# Tuning an antibody Fv against a PepSY domain protein

The target is a PepSY domain-containing protein from Pseudomonadaceae, possibly just one domain of it.

Target sequence: MPVDLKGAVAVAIDAISDLFGSQGITNVLLEEIEPSGAGQWKVTIGFDRPADASDSPAVSLSQGLMALARRGRKYKVVLVDRETGEVDAVRDRQFE

Starting Fv: VH: EVQLQQSGAELVKPGASVKLSCTASGFIIKYSSIHWVKQRPEQGLEWIGRILVRPGDTKYDPKFQGKATITADTSSNTAYLQLSSLTSEDTAVYYCARDKYLSYWGQGTTLTVSS VL: DIVLTQSQKFMSTSVGDRVSVTCKASQNVGSNLAWYQQKPGQSPKALIYSASTRHSGVPDRFTGSGSGTDFTLTISNVQSEDLAEYFCQQYYSLPYTFGGGTKLEIK

Predicted complex (target, then binder):
């Protein structure tokens, strides 16, 4: 059965969570989805990675705010096969 | 790098069952499919079937329905092919391969069914 | 089942030559055709998918062409290491099927 847009997003988010979840990522969100000429969905997923608090020069009283302020937003492109739902690749977004 | 490492050669008697393994490195099989292919010198290459690992969905060539069972274990990153009620016709080299394009192949496992 | 016919079972050529391996499908498979190389004693290796797209790392002397029912793998500037059997395979419909193979010998 072909994989629709909703199914492709679900697969992509699941794959990102599996690959990067141990890094404490948050705000895992669809940023973009488009068809690809290779019979794929090209799914761009964005997420935040918190900085390690031990690397911060800030005092501990505002660690929650400092962790949020130090987050870098990362973007990955997940290629999902339209027919099978296979993840063919996970790549960095170009020109990031 | 993507690799598929298959289990070693098997010598088994007719009527027995065997379970061949295919362990992936360089990718997570959960998000892929694993296909199995049989090769005999005079019969060429025959697609046995595949598993879409994430949903657990299997498909088989009707010729292998009831003969072959394809499974996967995501925790060990390993796919399996079980062959039952073995006969001399099952003597062959068995390959696993990744994705619908069969982009990466294991080294093959030689199965010999002999009295 | 879709039958793939490689009418040339054996071909002989020389280093530097251009050779073409043909594959004919019993019904229209669009561009859902792949080519594999199997060297003696080795497992198959993927060369081409989608009829004409080379896999990463495949030399550009390997060219796939065709669509529908008639497909060709062309090897230009043949090298000694191209000694192998070449198979086509369709993935248009289940079960996937392979051609019978074409053995390329290098003089």
């Amino acid at each position: 059965m072909p994989v629709d847009l909703k199914g492709a997003v679900a697969v992509a988010i699941d794959a990102i969570s599996d690959l990067f979840g141990s890094q404490g990522i948050t705000n895992v969100l669809l940023e973009e989805i488009e068809p690809s000429g290779a019979g794929q969905w090209k799914v761009t997923i964005g997420f935040d990675r918190p900085a390690d608090a031990s690397d911060s020069p800030a005092v501990s009283l505002s660690q929650g705010l400092m962790a949020l302020a130090r987050r870098g937003r990362k973007y990955k492109v997940v290629l999902v096969d339209r027919e099978t739902g296979e993840v063919d690749a996970v790549r960095d977004r170009q020109f990031e | 790098e993507v690799q598929l490492q298959q289990s070693g050669a098997e010598l088994v008697k007719p009527g027995a069952s065997v379970k061949l393994s295919c362990t992936a490195s360089g990718f997570i099989i959960k998000y892929s499919s694993i296909h199995w292919v049989k090769q005999r010198p005079e019969q060429g290459l025959e697609w046995i079937g595949r598993i879409l690992v994430r949903p657990g969905d299997t498909k088989y060539d009707p010729k292998f329905q009831g003969k072959a069972t394809i499974t996967a274990d995501t925790s060990s990153n390993t796919a399996y092919l079980q062959l039952s009620s073995l006969t001399s016709e099952d003597t062959a080299v068995y390959y696993c391969a990744r994705d619908k394009y069969l982009s990466y192949w294991g080294q093959g496992t030689t199965l010999t069914v002999s009295s | 089942d879709i039958v793939l016919t490689q009418s040339q079972k054996f071909m002989s050529t020389s280093v530097g030559d251009r050779v073409s391996v043909t594959c004919k499908a019993s019904q229209n498979v669009g561009s859902n055709l792949a080519w594999y190389q199997q060297k003696p004693g080795q497992s198959p290796k993927a060369l081409i998918y989608s009829a004409s797209t080379r896999h990463s790392g495949v030399p550009d002397r390997f060219t796939g062409s065709g669509s529908g029912t008639d497909f060709t793998l062309t090897i230009s500037n043949v090298q000694s290491e191209d000694l192998a059997e070449y198979f086509c395979q369709q993935y248009y419909s289940l079960p996937y099927t392979f051609g019978g193979g074409t053995k390329l010998e290098i003089k």

The site combines a helical face (target V11, D14, A15 and D18), a loop (T84 to V87) and the flanking strand residues D81 and D88. Binder residues are labelled heavy or light and numbered sequentially along each chain.

Every structure and outcome here is computed, and nothing has been measured. Each mutant is compared with the parent, the best design up to that point.

## The heavy-chain loops at the target's helix and loop

Q: Heavy Y31 lies against target D14, A15, D18 and V87, hydrogen bonding to D18 and the backbones of D14 and V87. Heavy L52 rests on target T84 and E86. Is heavy Y31R/L52S likely to strengthen binding?

A: No, it probably weakens it greatly. The mutant has no reliable pose. Losing a ring and a hydrophobic side chain together may outweigh any attraction between arginine and the acidic site.

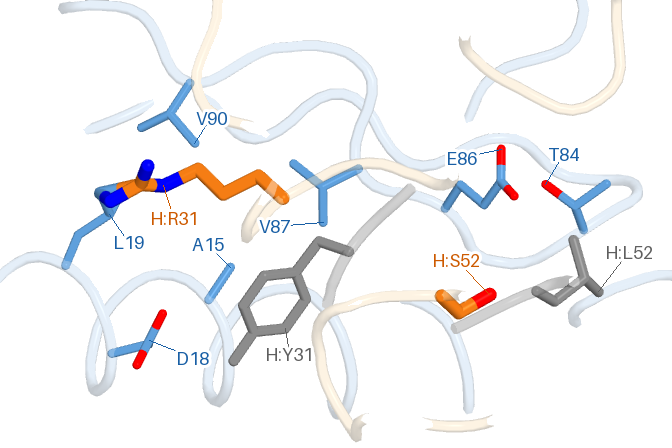
Heavy Y31R/L52S near target A15, D18, T84, E86 and V87, with old side chains gray, new ones orange and target residues blue. Each close-up shows one of several predicted models, with close polar atoms joined by dashes; the text follows the consensus of the predictions, so the two can differ.

Q: Heavy K30 forms a salt bridge with target D18, and heavy S33 hydrogen bonds to target E86 through backbone and side chain. Is predicted binding enhanced by heavy K30R/S33Y?

A: No, it is sharply diminished, and the complex becomes uncertain. Arginine keeps the charge, so the likelier culprit is tyrosine crowding the serine's place.

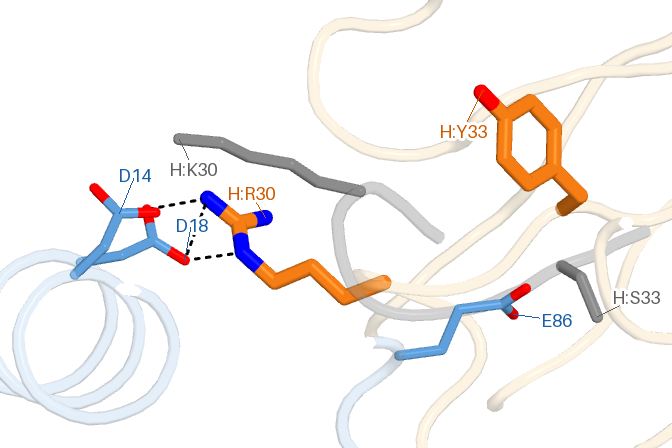
Heavy K30R/S33Y with target D14, D18 and E86.

Q: Heavy I28 leans on target L19, while heavy S32 grazes target E86 and V87. Does heavy I28L/S32G raise predicted binding?

A: It doesn't; it lowers it steeply. No convincing arrangement emerges. Glycine may loosen CDR-H1, or leucine may fit less well.

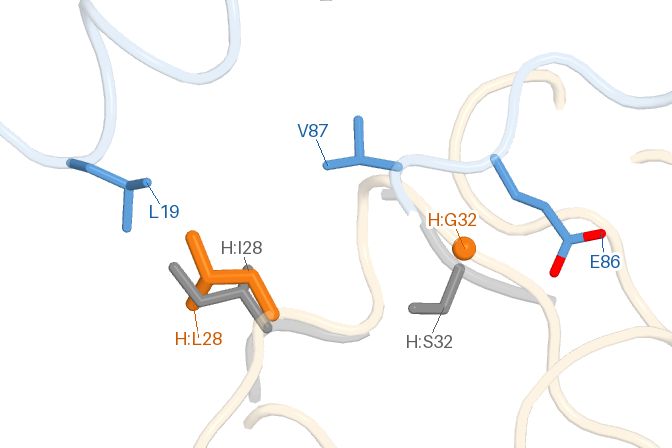
Heavy I28L/S32G with target L19, E86 and V87.

Q: Heavy Y31 spans the target's helix and V87, and heavy D99 only brushes target E86. Is the interaction likely to be reinforced by heavy Y31M/D99N?

A: No, it is likely badly undermined, leaving no trustworthy pose. Methionine cannot reproduce the ring's side-chain hydrogen bonding, a plausible cause, though D99N may contribute.

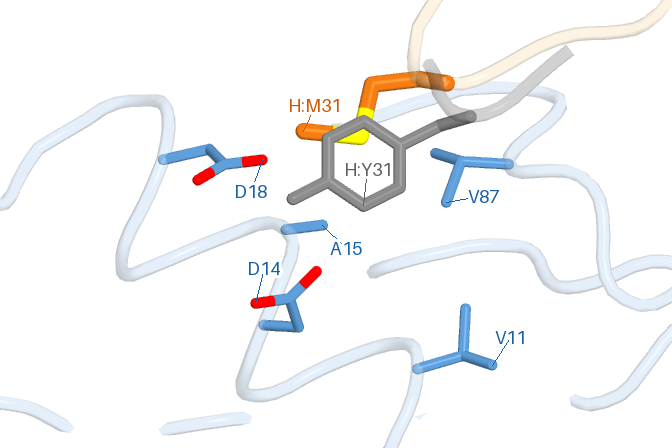
Heavy Y31M with target V11, D14, A15, D18 and V87.

Q: Heavy Y31 bonds to target D14, D18 and V87, whereas light H55 has no lasting target contact. Can heavy Y31H with light H55Y be regarded as beneficial for modelled engagement?

A: Yes, it is predicted to be beneficial, and both mutations enter the parent. Heavy H31 keeps the packing and the bonds to target D18 and V87, giving up the one to the D14 backbone. Heavy I28 now also reaches target D18, while light Y55 stays out of contact. A smaller polar ring may sit more comfortably here, but the light mutation could share the credit.

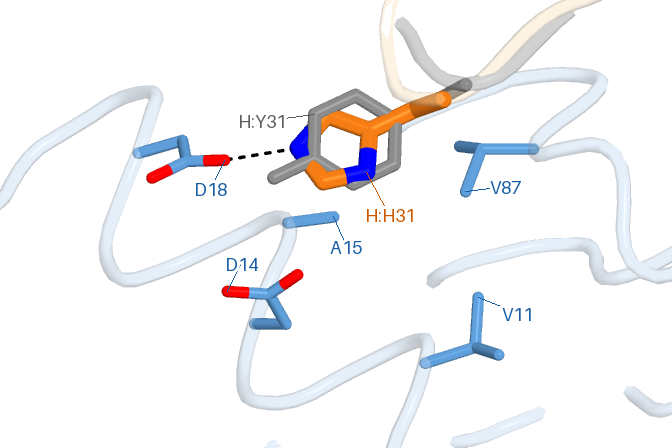
Heavy Y31H with target V11, D14, A15, D18 and V87.

Q: Heavy H31 now sits against target D14, A15, D18 and V87, with heavy D99 at the fringe of target E86. Is heavy H31W/D99N likely to strengthen binding?

A: No, it probably weakens it. Heavy W31 keeps the hydrogen bonds and adds target V11, and heavy N99 remains marginal. However, heavy I28 loses target D18, heavy K30 loses a salt bridge to target D14, and heavy S33 loses its backbone bond to target E86. The larger ring may displace its neighbours.

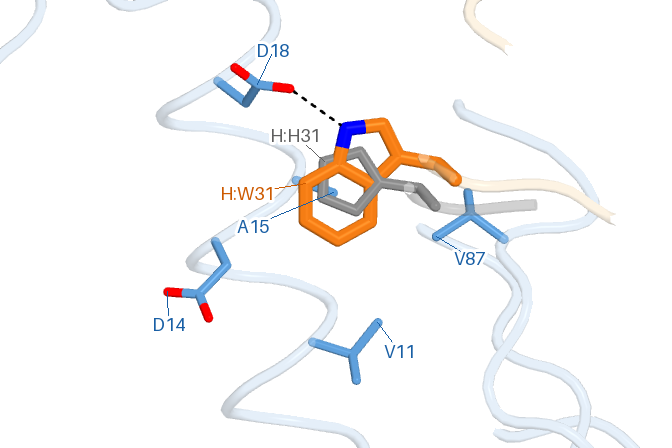
Heavy H31W with target V11, D14, A15, D18 and V87.

Q: Heavy K30 pairs with target D14 and D18, and heavy S32 skims target E86. Is predicted binding enhanced by heavy K30V/S32G?

A: No, it is greatly diminished, with no dependable pose. Valine cannot form salt bridges, although S32G, seen now in another unsuccessful pair, is also suspect.

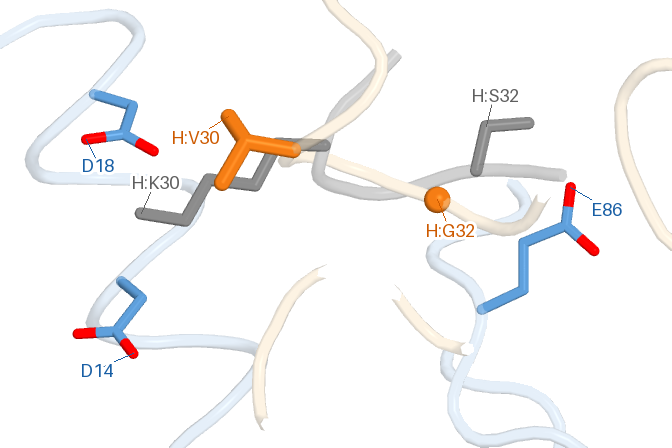
Heavy K30V/S32G with target D14, D18 and E86.

## CDR-H3 and its neighbours around target E86 and D88

Q: Heavy S33 hydrogen bonds to target E86, and heavy Y101 lightly touches target Q40 and D88. Does heavy S33L/Y101F raise predicted binding?

A: It doesn't; it lowers it markedly, and the docking is unresolved. Both mutations remove a hydroxyl, but the serine's has a clear partner and probably matters more.

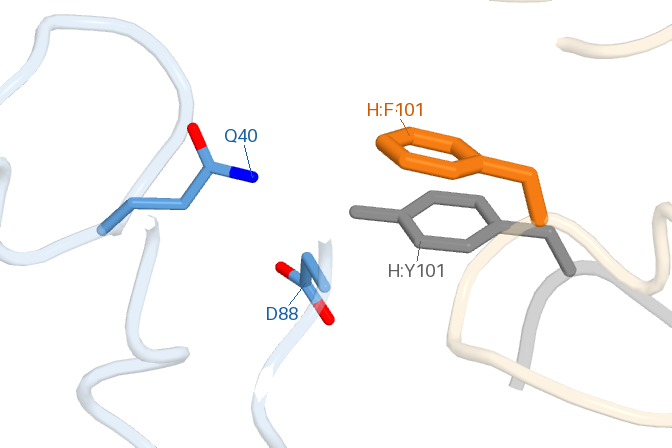
Heavy Y101F with target Q40 and D88.

Q: Heavy I28 covers target D18 and L19, while heavy Y101 just reaches target Q40 and D88. Is the interaction likely to be reinforced by heavy I28T/Y101K?

A: No, it is likely severely undermined. No credible pose supports a lysine salt bridge. The loss of hydrophobic surface at either position could be responsible.

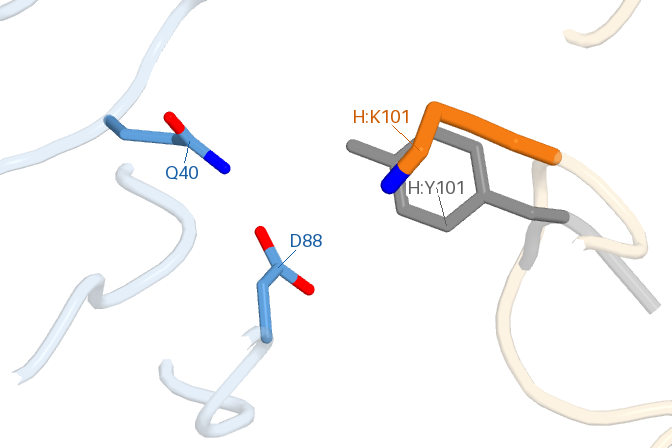
Heavy Y101K with target Q40 and D88.

Q: Heavy L52 rests on target T84 and E86, and heavy Y101 borders target Q40 and D88. Can heavy L52I/Y101E be regarded as beneficial for modelled engagement?

A: No, it is predicted to be very detrimental, and the Fv finds no settled position. Glutamate may be repelled by target D88, and isoleucine's branching may alter the fit.

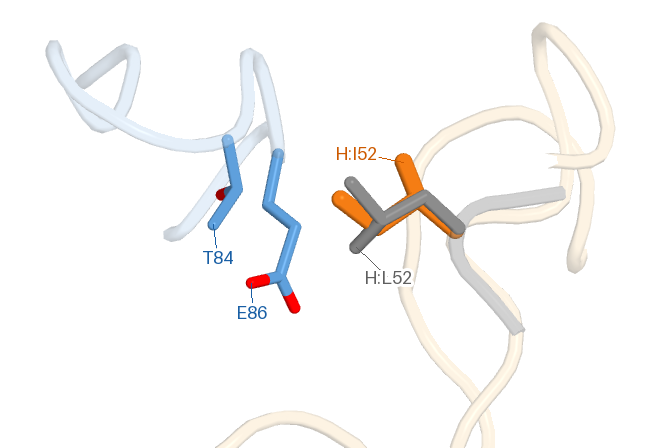
Heavy L52I, laid onto the earlier design's pose, with target T84 and E86.

Q: Heavy S32 grazes target E86. Heavy R54 lies on target V11 and forms a salt bridge with target D14. Is heavy S32E/R54N likely to strengthen binding?

A: No, it probably weakens it greatly, leaving the pose in doubt. Adding an acid while removing a base plausibly clashes with this negative surface.

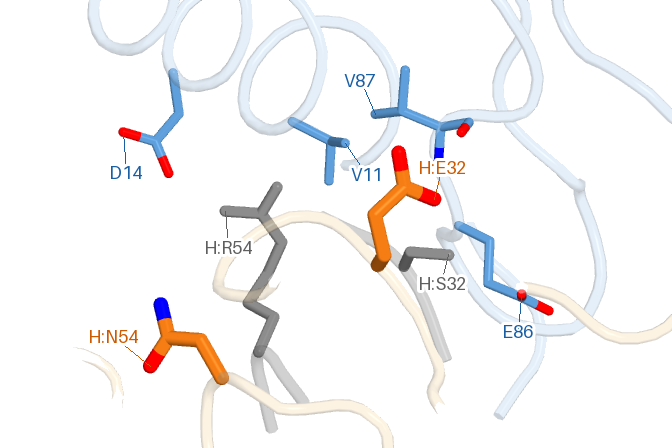
Heavy S32E/R54N, laid onto the earlier design's pose, with target V11, D14, E86 and V87.

Q: Heavy I28 contacts target D18 and L19, and heavy S32 sits at the edge of target E86. Is predicted binding enhanced by heavy I28T/S32Y?

A: No, it is strongly diminished, without a reliable complex. Tyrosine may be too bulky here, but I28T also appeared in an earlier loss.

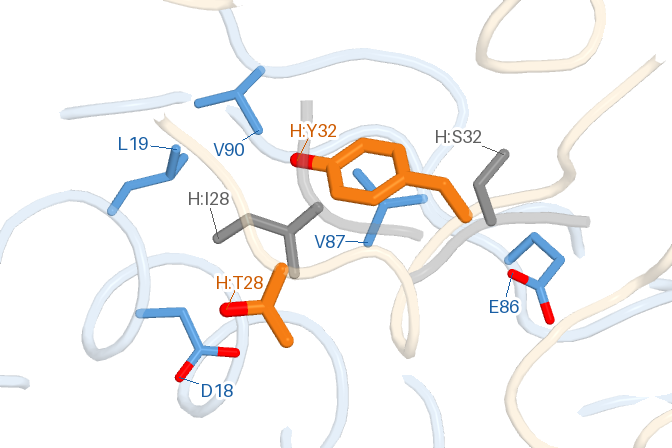
Heavy I28T/S32Y with target D18, L19, E86, V87 and V90.

Q: Heavy S32 makes only slight contact with target E86, as does heavy Y101 with target Q40 and D88. Does heavy S32T/Y101W raise predicted binding?

A: It does, and both mutations are carried forward. Heavy T32 remains marginal, but heavy W101 packs against target D88, and heavy K100 gains a salt bridge to that aspartate. The broader ring may settle CDR-H3 while threonine preserves a small hydroxyl side chain, though their effects are not separated.

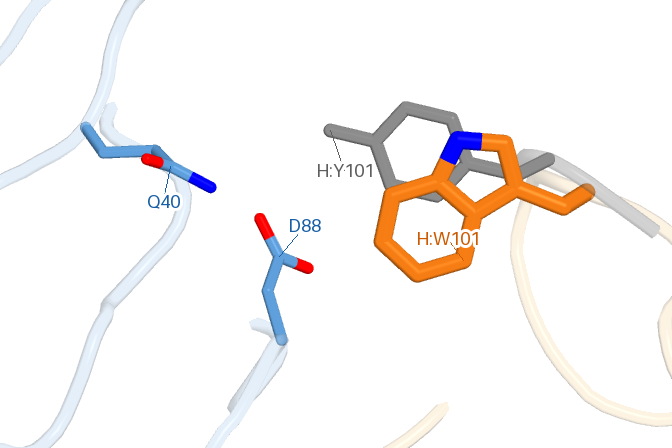
Heavy Y101W with target Q40 and D88.

## The CDR-H1 and CDR-H2 region and the light chain

Q: Heavy H31 touches target D14 and A15 and bonds to D18 and V87, while heavy L52 covers target T84 and E86. Is the interaction likely to be reinforced by heavy H31Y/L52G?

A: No, it is likely heavily undermined, and no firm pose remains. Tyrosine supports a pose in the starting design, so losing the leucine's packing is the likelier cause.

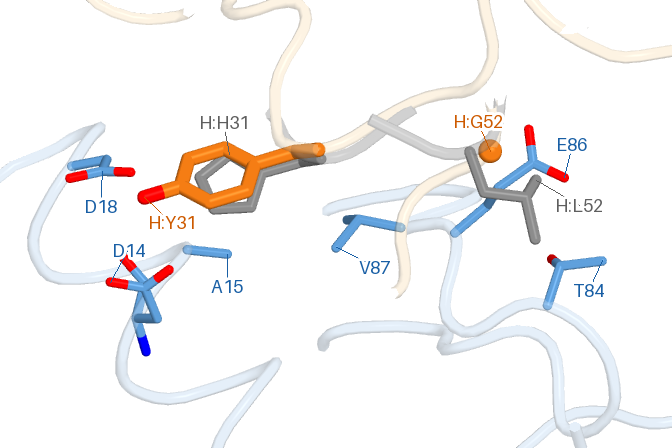
Heavy H31Y/L52G, laid onto the earlier design's pose, with target D14, A15, D18, T84, E86 and V87.

Q: Neither heavy P55 nor light N32 holds a steady contact with the target. Can heavy P55N with light N32D be regarded as beneficial for modelled engagement?

A: Yes, it is predicted to be beneficial, and this mutant becomes the parent. Neither new residue makes a steady contact, so the contacts do not explain the gain.

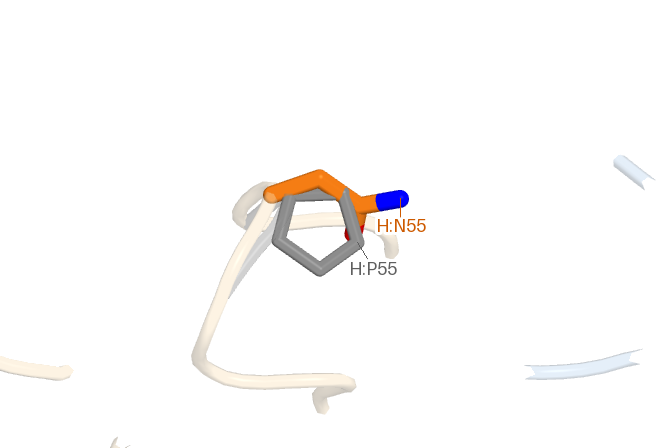
Heavy P55N, with no target residue close enough to be drawn.

Q: Heavy T32 brushes target E86, and heavy S33 bonds to it through backbone and side chain. Is heavy T32Y/S33P likely to strengthen binding?

A: No, it probably weakens it greatly, with no credible pose. Proline has neither a backbone NH nor a hydroxyl to offer, and tyrosine may add crowding.

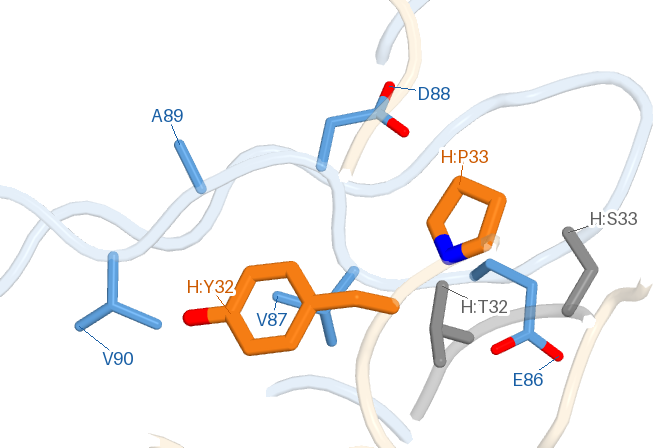
Heavy T32Y/S33P with target E86, V87, D88, A89 and V90.

## What this target wants

The best design carries heavy Y31H/S32T/P55N/Y101W and light N32D/H55Y. It is predicted to bind far better than the start, with moderate confidence in the interface.

Final Fv: VH: EVQLQQSGAELVKPGASVKLSCTASGFIIKHTSIHWVKQRPEQGLEWIGRILVRNGDTKYDPKFQGKATITADTSSNTAYLQLSSLTSEDTAVYYCARDKWLSYWGQGTTLTVSS VL: DIVLTQSQKFMSTSVGDRVSVTCKASQNVGSDLAWYQQKPGQSPKALIYSASTRYSGVPDRFTGSGSGTDFTLTISNVQSEDLAEYFCQQYYSLPYTFGGGTKLEIK

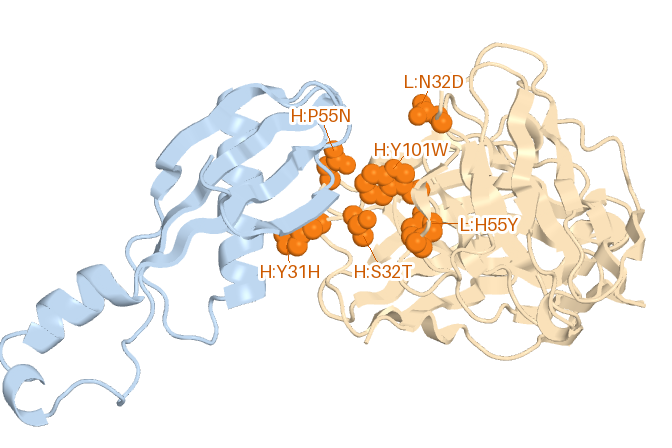
The whole final complex, with the target pale blue, the binder pale orange and side chains that differ from the start as orange spheres.

The predictions favor an interface carried by the heavy chain. At its centre, a compact polar ring at heavy 31 bonds to target D18, while its backbone pairs with target V87. Heavy S33 supplies hydrogen bonds to target E86, and a small hydroxyl side chain suits heavy 32.

Around that centre they favor positive charge: heavy K30 for target D14 and D18, and heavy K100 for target D81 and D88. Heavy R54 lies on target V11 and bonds to the G85 backbone. Packing comes from heavy I28 on target D18, heavy L52 on target T84 and E86, and heavy W101 on target D88.

The predictions disfavor bulk at heavy 32 or 33, glycine at heavy 32, non-aromatic residues or tryptophan at heavy 31, trimming heavy L52, and removing bases or adding acids next to the target's carboxylates. Because every mutation comes in a pair, these preferences are inferences rather than isolated effects.